Q: The target is a DUF4248 domain-containing protein from Bacteroidaceae, possibly just one domain of it: MKELIEEKKFEMRAYDKVELALLYCPGRSAESALKTLMRWIKQCQPLMQALGGIGYNVRRHRFLRQEVEQIVRHLGEP

The starting design is an 88-residue minibinder: GPEELLSPEEIRERLAGLPEDGRDLFRLIHNQARRGRPLKPRAARLLKRAMSPEDFEDFLAALEENANERQREQLRRLREAIRRREAQ

In silico complex, binder last:
């Protein structure tokens, strides 16, 4: 199972925020992974500006595909 | 296959000095480098802040020591992007 996960390709699509956070920070609790990913995003001002420009909603539980594209553009694929 | 660019011992030693979110960032960037994926200067800057400039340089050098052609190309591009930003 873990070997299959290591070979799985990242898909550029919408994700639940927790789902994407666990891809970036595997082996963490959902809450901890999300806090960490959000910290990285906030520390990257060009990414914050890009998300704001496409209507990112901090209260929404999902990153939309365009938002995921921006995250990957700045942080790389998980 | 997915070769480690650093030995498990080297990984453990470098992780020991990092806060938890820095450890996740270290693992992310090491994994991107191992896969030969594009490395982003913004993410690298976050890791550099979590380490130190000297430790970050040592980390990149260690990755380059063991890199194959594809991995080395991505590391070269990252160094160029970092150098370009620091020259301003």
């Amino acid at each position: 199972m873990k070997e299959l996960i290591e070979e799985k390709k990242f898909e550029m699509r919408a994700y639940d925020k927790v789902e994407l956070a666990l891809l970036y920070c595997p082996g963490r609790s959902a809450e901890s992974a999300l806090k960490t990913l959000m910290r990285w995003i906030k520390q990257c001002q060009p990414l914050m500006q890009a998300l704001g420009g496409i209507g990112y909603n901090v209260r929404r539980h999902r990153f939309l595909r365009q938002e995921v594209e921006q995250i990957v553009r700045h942080l790389g694929e998980p | 296959g997915p070769e480690e660019l650093l030995s498990p011992e080297e990984i453990r030693e470098r992780l020991a000095g990092l806060p938890e979110d820095g450890r996740d960032l270290f693992r992310l960037i090491h994994n991107q480098a191992r896969r030969g994926r594009p490395l982003k200067p913004r993410a690298a800057r976050l890791l550099k802040r979590a380490m130190s400039p000297e430790d970050f340089e040592d980390f990149l050098a260690a990755l380059e020591e063991n890199a194959n052609e594809r991995q080395r190309e991505q590391l070269r591009r990252l160094r160029e992007a970092i150098r370009r930003r620091e020259a301003q």

Where do they meet?

A: Binder Leu25, Leu28 and Leu46 gather around target Trp40. Binder Glu20 and Asp24 form salt bridges with target Arg28, and binder Asp21 with target Arg39. The end of the binder's helix 2 and the following loop hold the target from Arg73 to Pro78. Every structure and binding effect here is computed, not measured. Each step mutates the parent, the best binder so far.

Q: How would you classify the effect of L28M/Q32Y/A43H on binding?

A: Sharply decreased, in the prediction, and no reliable complex emerges. In the parent, Leu28 touches target Tyr24, Trp40 and Pro78, Gln32 hydrogen-bonds to the target backbone at Leu75 and Glu77, and Ala43 rests on target Leu75. The replacements may crowd this patch, but their effects cannot be separated.

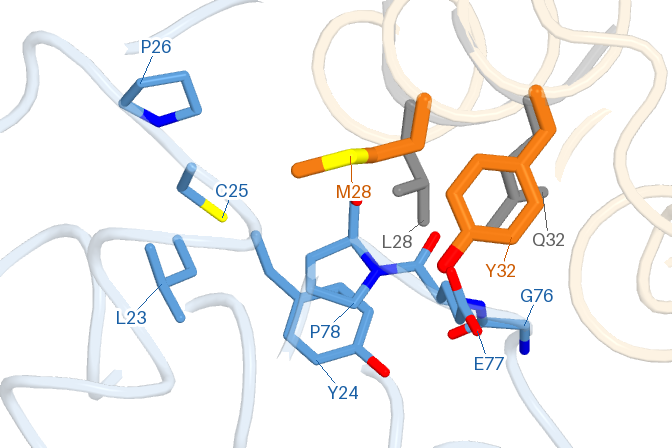
L28M and Q32Y are overlaid on the parent's pose, with old side chains gray, new ones orange and target residues, including Tyr24, Glu77 and Pro78, blue. In every panel, a dashed line is a polar contact in that particular model; only those that persist from model to model count as bonds in the text.

Q: Should L25M/R37H/K40F bind worse than the parent?

A: Yes, it is predicted to bind far worse, and its placement is uncertain. The mutations alter a leucine on target Trp40, a loop arginine paired with target Glu77, and a loop lysine lying along target Arg73 to Gly76. Histidine, usually neutral, is unlikely to sustain that salt bridge.

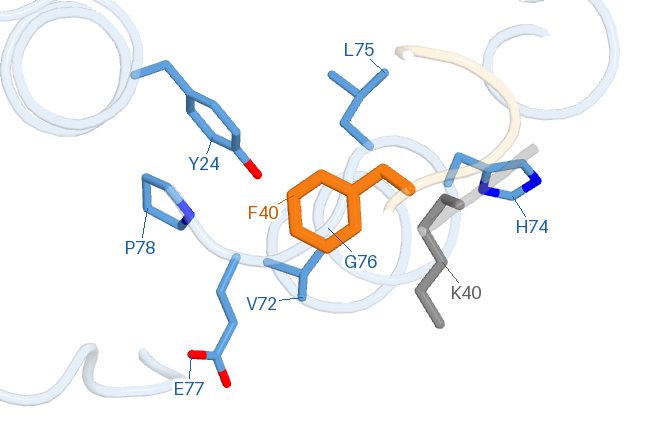
K40F is overlaid on the parent's pose near target His74, Leu75 and Gly76.

Q: In which direction does binding move with R35F/R37E/L46S?

A: Steeply downward, by prediction, with no dependable pose. The parent's Arg35 hydrogen-bonds to the backbone of target Pro78, which a phenyl ring cannot do. Binder Glu37 would face a like charge in target Glu77, and serine would cover less of target Trp40 and Gln43 than binder Leu46 does. Any of these could contribute.

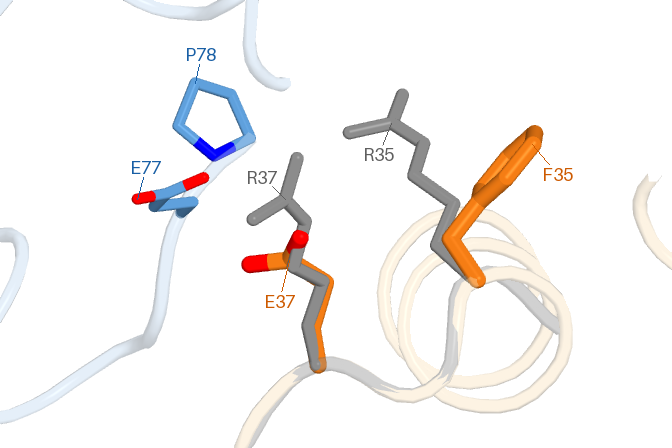
R35F and R37E are overlaid on the parent's pose beside target Glu77 and Pro78.

Q: Is D24Y a downgrade?

A: Yes, a large predicted downgrade. Binder Asp24, in helix 2, sits against target Cys25 and Trp40 while pairing with Arg28. The variant cannot be placed with confidence; tyrosine removes the charge and is probably too bulky here.

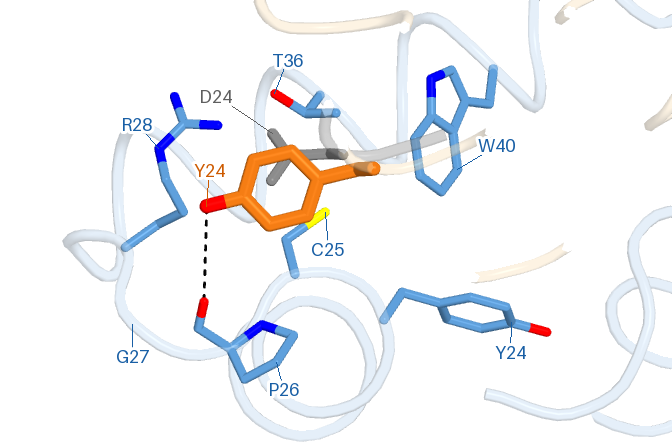
D24Y is shown with target Cys25, Arg28 and Trp40.

Q: Suppose D24E is introduced. What happens to binding?

A: It is expected to weaken greatly. Glutamate keeps the salt bridge to target Arg28 and the contacts with Cys25 and Trp40, and also leans on Arg28, so the contacts do not explain the loss. Perhaps the extra methylene strains a site suited to the shorter acid.

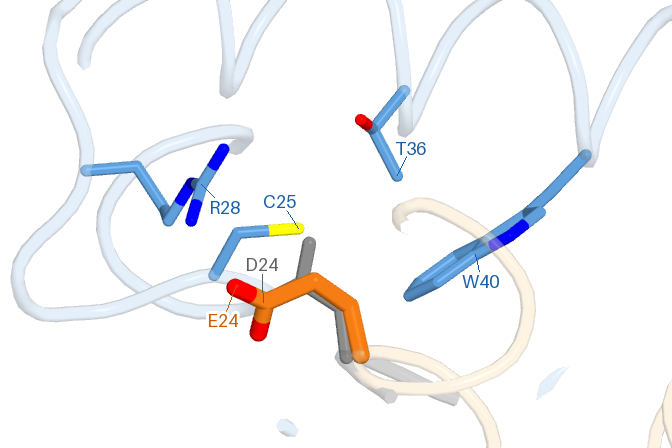
D24E is shown with target Cys25, Arg28, Thr36 and Trp40.

Q: Is binding increased, decreased or unchanged with D21E/D24F/R37G?

A: Predicted binding is greatly decreased, with no clear docking position. The original residues pair with target Arg39, Arg28 and Glu77, respectively. Phenylalanine and glycine cannot form salt bridges, and glutamate shifts its charge outward, so disrupted pairing is a plausible cause.

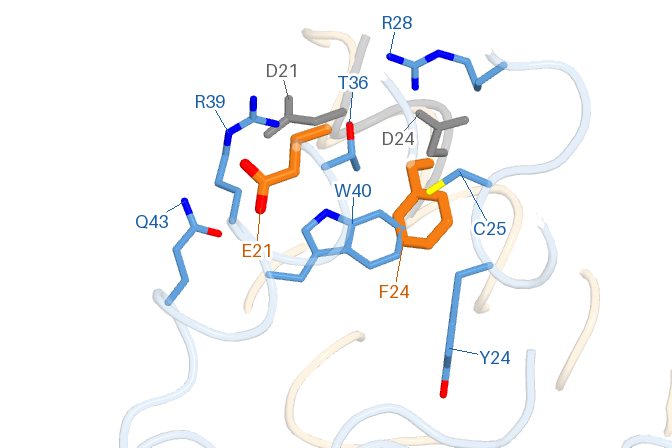
D24F and D21E are overlaid on the parent's pose near target Arg28, Arg39 and Trp40.

Q: Would D24Y/L25A/K40S bind less well than the parent?

A: Yes, much less well in the prediction, which settles on no trustworthy arrangement. D24Y already does badly alone. Shortening binder Leu25 and Lys40 might also reduce packing on target Trp40 and Arg73 to Gly76, but their share is unknown.

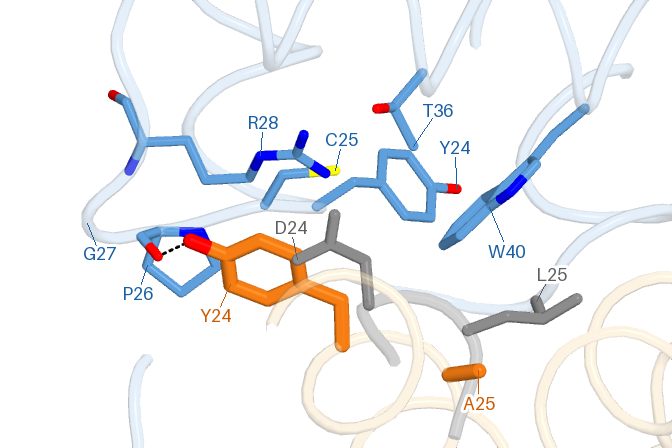
D24Y and L25A are shown with target Cys25, Arg28 and Trp40.

Q: Which way does A43Y shift binding?

A: Far downward, as modelled. Binder Ala43, in helix 3, sets its methyl group against target Leu75. The variant's pose is unresolved, but an aromatic ring probably needs more room than this spot offers.

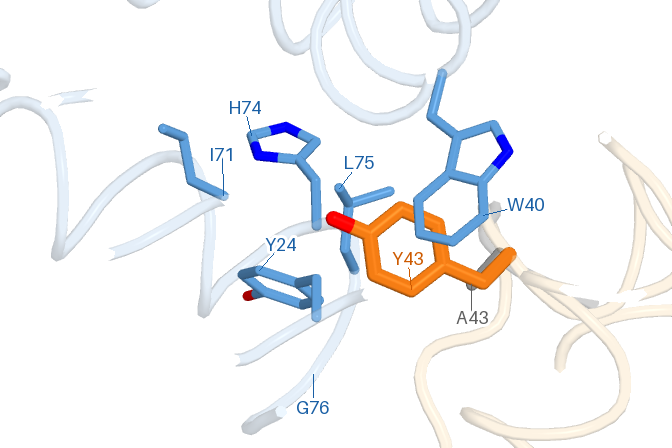
A43Y is overlaid on the parent's pose near target Trp40, His74 and Leu75.

Q: Should L28K count as a downgrade?

A: Yes, a severe one in predicted binding, with no convincing complex. Binder Leu28 nestles among target Tyr24, Trp40 and Pro78. Lysine would bring a charge into these largely nonpolar surroundings, where shedding its water is likely to be costly.

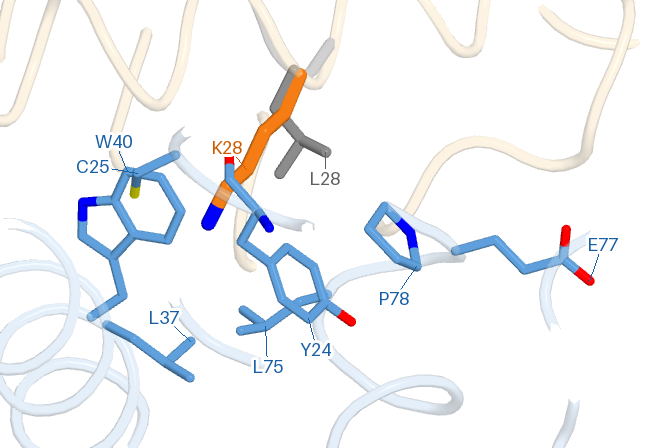
L28K is overlaid on the parent's pose among target Tyr24, Trp40 and Pro78.

Q: What would D21F do?

A: Binding is predicted to weaken substantially, and the binder's position becomes uncertain. The parent's Asp21 lies against target Arg39 and forms a salt bridge with it. Phenylalanine offers bulk without a countercharge, which may explain the loss.

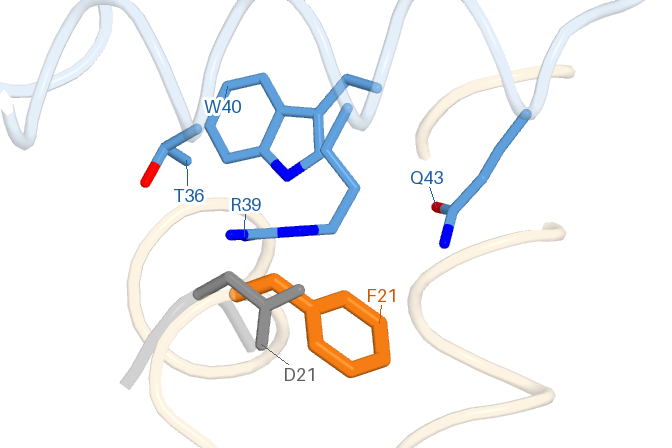
D21F is overlaid on the parent's pose near target Thr36, Arg39 and Trp40.

Q: How would you classify the effect of R23Q?

A: Predicted binding is greatly increased, and this variant becomes the parent. Neither arginine nor glutamine at this helix 2 position keeps a contact with the target. The new proximity of binder Arg27 to target Arg28, a like charge, does not explain a gain either. Removing a positive charge beside binder Glu20 and Asp24 may help them engage target Arg28.

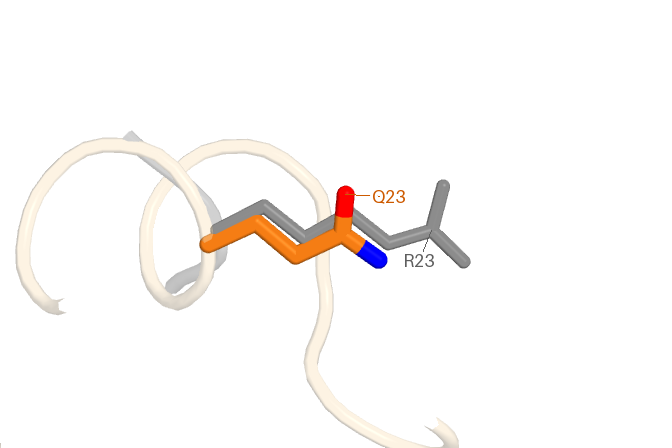
R23Q is shown with no target residue near enough to draw.

Q: Should K40Y bind worse than this parent?

A: Yes, far worse by prediction. Tyrosine still touches target Arg73, His74 and Gly76 but loses lysine's contact with Leu75, while binder Pro2 gains one with target Glu7. A flexible lysine may follow the end of this target helix better than a rigid ring.

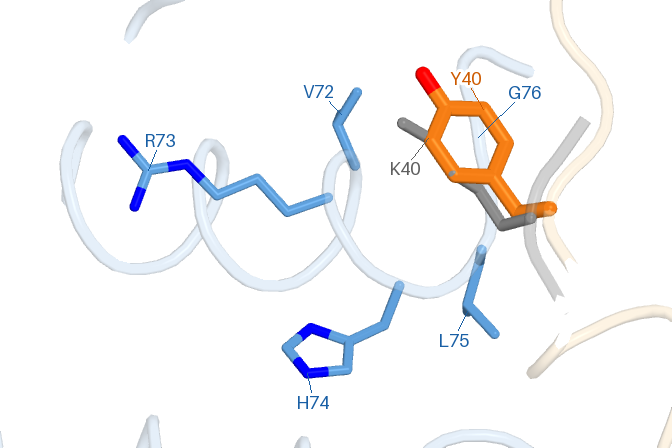
K40Y is shown with target Val72 through Gly76.

Q: In which direction does R42D move binding?

A: Upward: predicted binding improves, and R42D joins R23Q in the parent. Binder Arg42, in helix 3, touches target Cys44, Pro46 and His74; aspartate keeps Cys44 and His74. With no contact added, the reason is unclear, though a more negative binder may suit this arginine-bearing site.

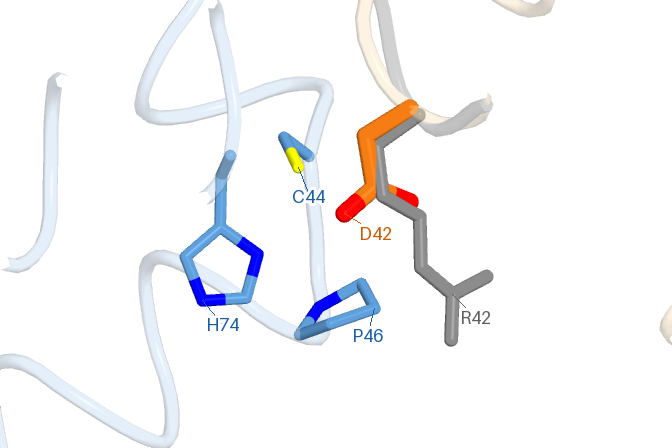
R42D is shown with target Cys44, Pro46 and His74.

Q: Is A43G a downgrade?

A: No, the prediction makes it essentially a lateral move, and the parent keeps alanine. Glycine trades packing on target Leu75 for a backbone-to-backbone hydrogen bond with target His74. Together with A43Y, this suggests that small size matters here.

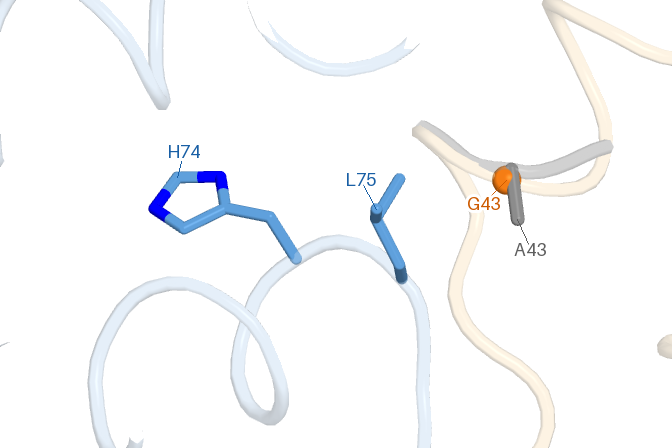
A43G is shown with target His74 and Leu75.

Q: Suppose the binder carries E20R/D24Y/L28V. What happens?

A: Binding is expected to weaken greatly. The salt bridges from binder positions 20 and 24 to target Arg28 vanish, and binder Arg20 puts a like charge beside it. Valine keeps target Tyr24 but no longer reaches Trp40 or Pro78. Binder Tyr24 adds packing on target Pro26 and Arg28, and binder Asp21 gains bonds to target Arg28 and Thr36, apparently without compensating.

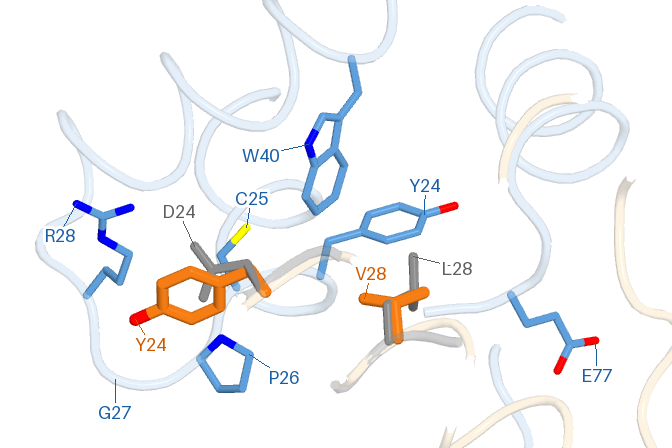
D24Y and L28V are shown with target Tyr24, Pro26, Arg28 and Trp40.

Q: Does D24R/L25A/L60I increase binding, decrease it or leave it unchanged?

A: It sharply decreases computed binding and leaves the pose in doubt. Arginine reverses the charge facing target Arg28, and alanine offers target Trp40 less surface, both plausible costs. Binder Leu60, in helix 4, has no lasting target contact in the parent, and its role is not isolated.

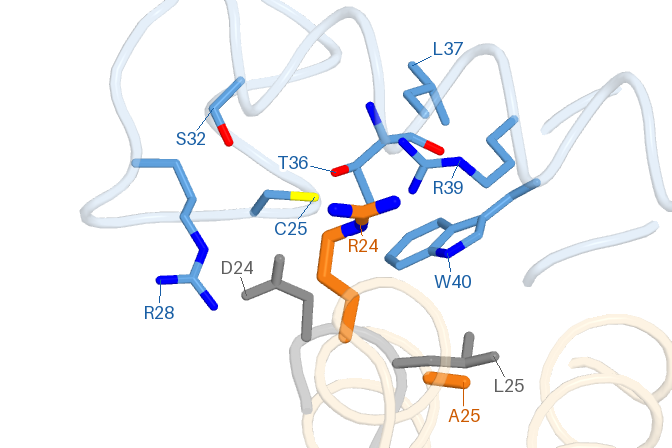
D24R and L25A are overlaid on the parent's pose near target Arg28, Thr36 and Trp40.

Q: Should E20Y/D24N/R37Y bind worse than the parent?

A: Yes, it is predicted to bind much worse, without a reliable bound structure. Neutral residues replace the acids paired with target Arg28 and the arginine paired with target Glu77. Lost charge pairing is a likely cause, though the tyrosines' bulk could also matter.

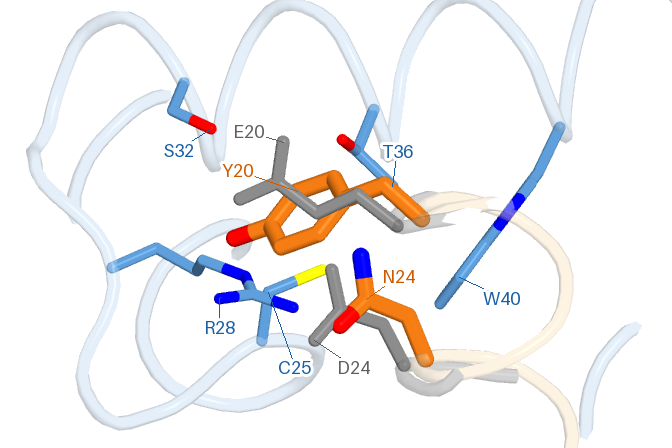
D24N and E20Y are overlaid on the parent's pose near target Arg28, Ser32 and Thr36.

Q: Which way does binding go with L15S/N31R/R34A?

A: Upward: modelled binding improves, and all three mutations are kept. Binder Asn31, in helix 2, has no stable target contact, whereas the longer arginine hydrogen-bonds to the backbone of target Tyr24 and rests on Pro26. R34A gives up a salt bridge to target Glu7, and binder position 15, in helix 1, has no persistent contact either way.

Hydrogen bonds also appear from binder Glu20 to target Ser32 and binder Asp24 to target Thr36, along with a backbone hydrogen bond between binder Asp21 and target Trp40. The new arginine may contribute, but the gain belongs to the set.

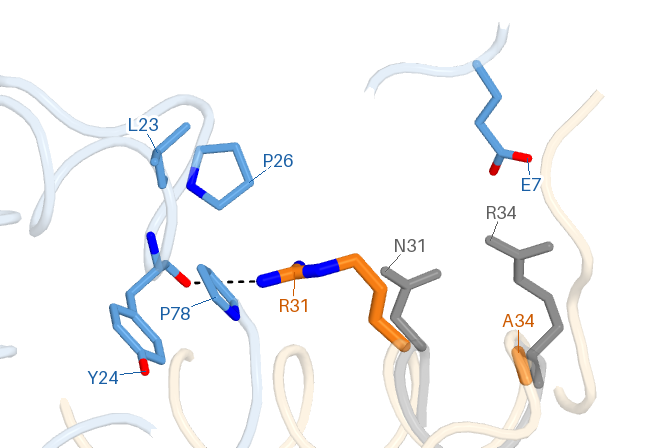
N31R and R34A are shown with target Glu7, Tyr24 and Pro26.

Q: Which design ranks best overall?

A: L15S/R23Q/N31R/R34A/R42D, which has a confidently modelled interface and is predicted to bind far better than the start: GPEELLSPEEIRERSAGLPEDGQDLFRLIHRQAARGRPLKPDAARLLKRAMSPEDFEDFLAALEENANERQREQLRRLREAIRRREAQ

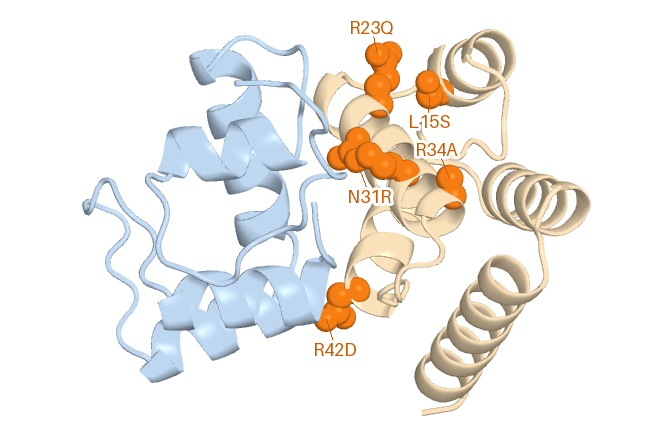
The final complex shows the target in pale blue, the binder in pale orange and side chains that differ from the start as orange spheres.

Q: What does this target want from a binder?

A: The predictions favor a nonpolar center, with binder Leu25, Leu28 and Leu46 around target Trp40, bordered by acids at binder positions 20, 21 and 24 facing target Arg28 and Arg39. Binder position 24 prefers aspartate even to glutamate.

In the best design, Arg31, Gln32 and Arg35 hydrogen-bond to the target backbone, and Arg37 pairs with target Glu77, though none of these positions is varied alone. The predictions also favor lysine over tyrosine at binder position 40, alanine or glycine at 43, and glutamine at 23 and aspartate at 42 over arginine. They argue against burying a charge at binder position 28, removing the acids that face the target's arginines, or placing aromatic rings at binder positions 21, 24, 40 and 43.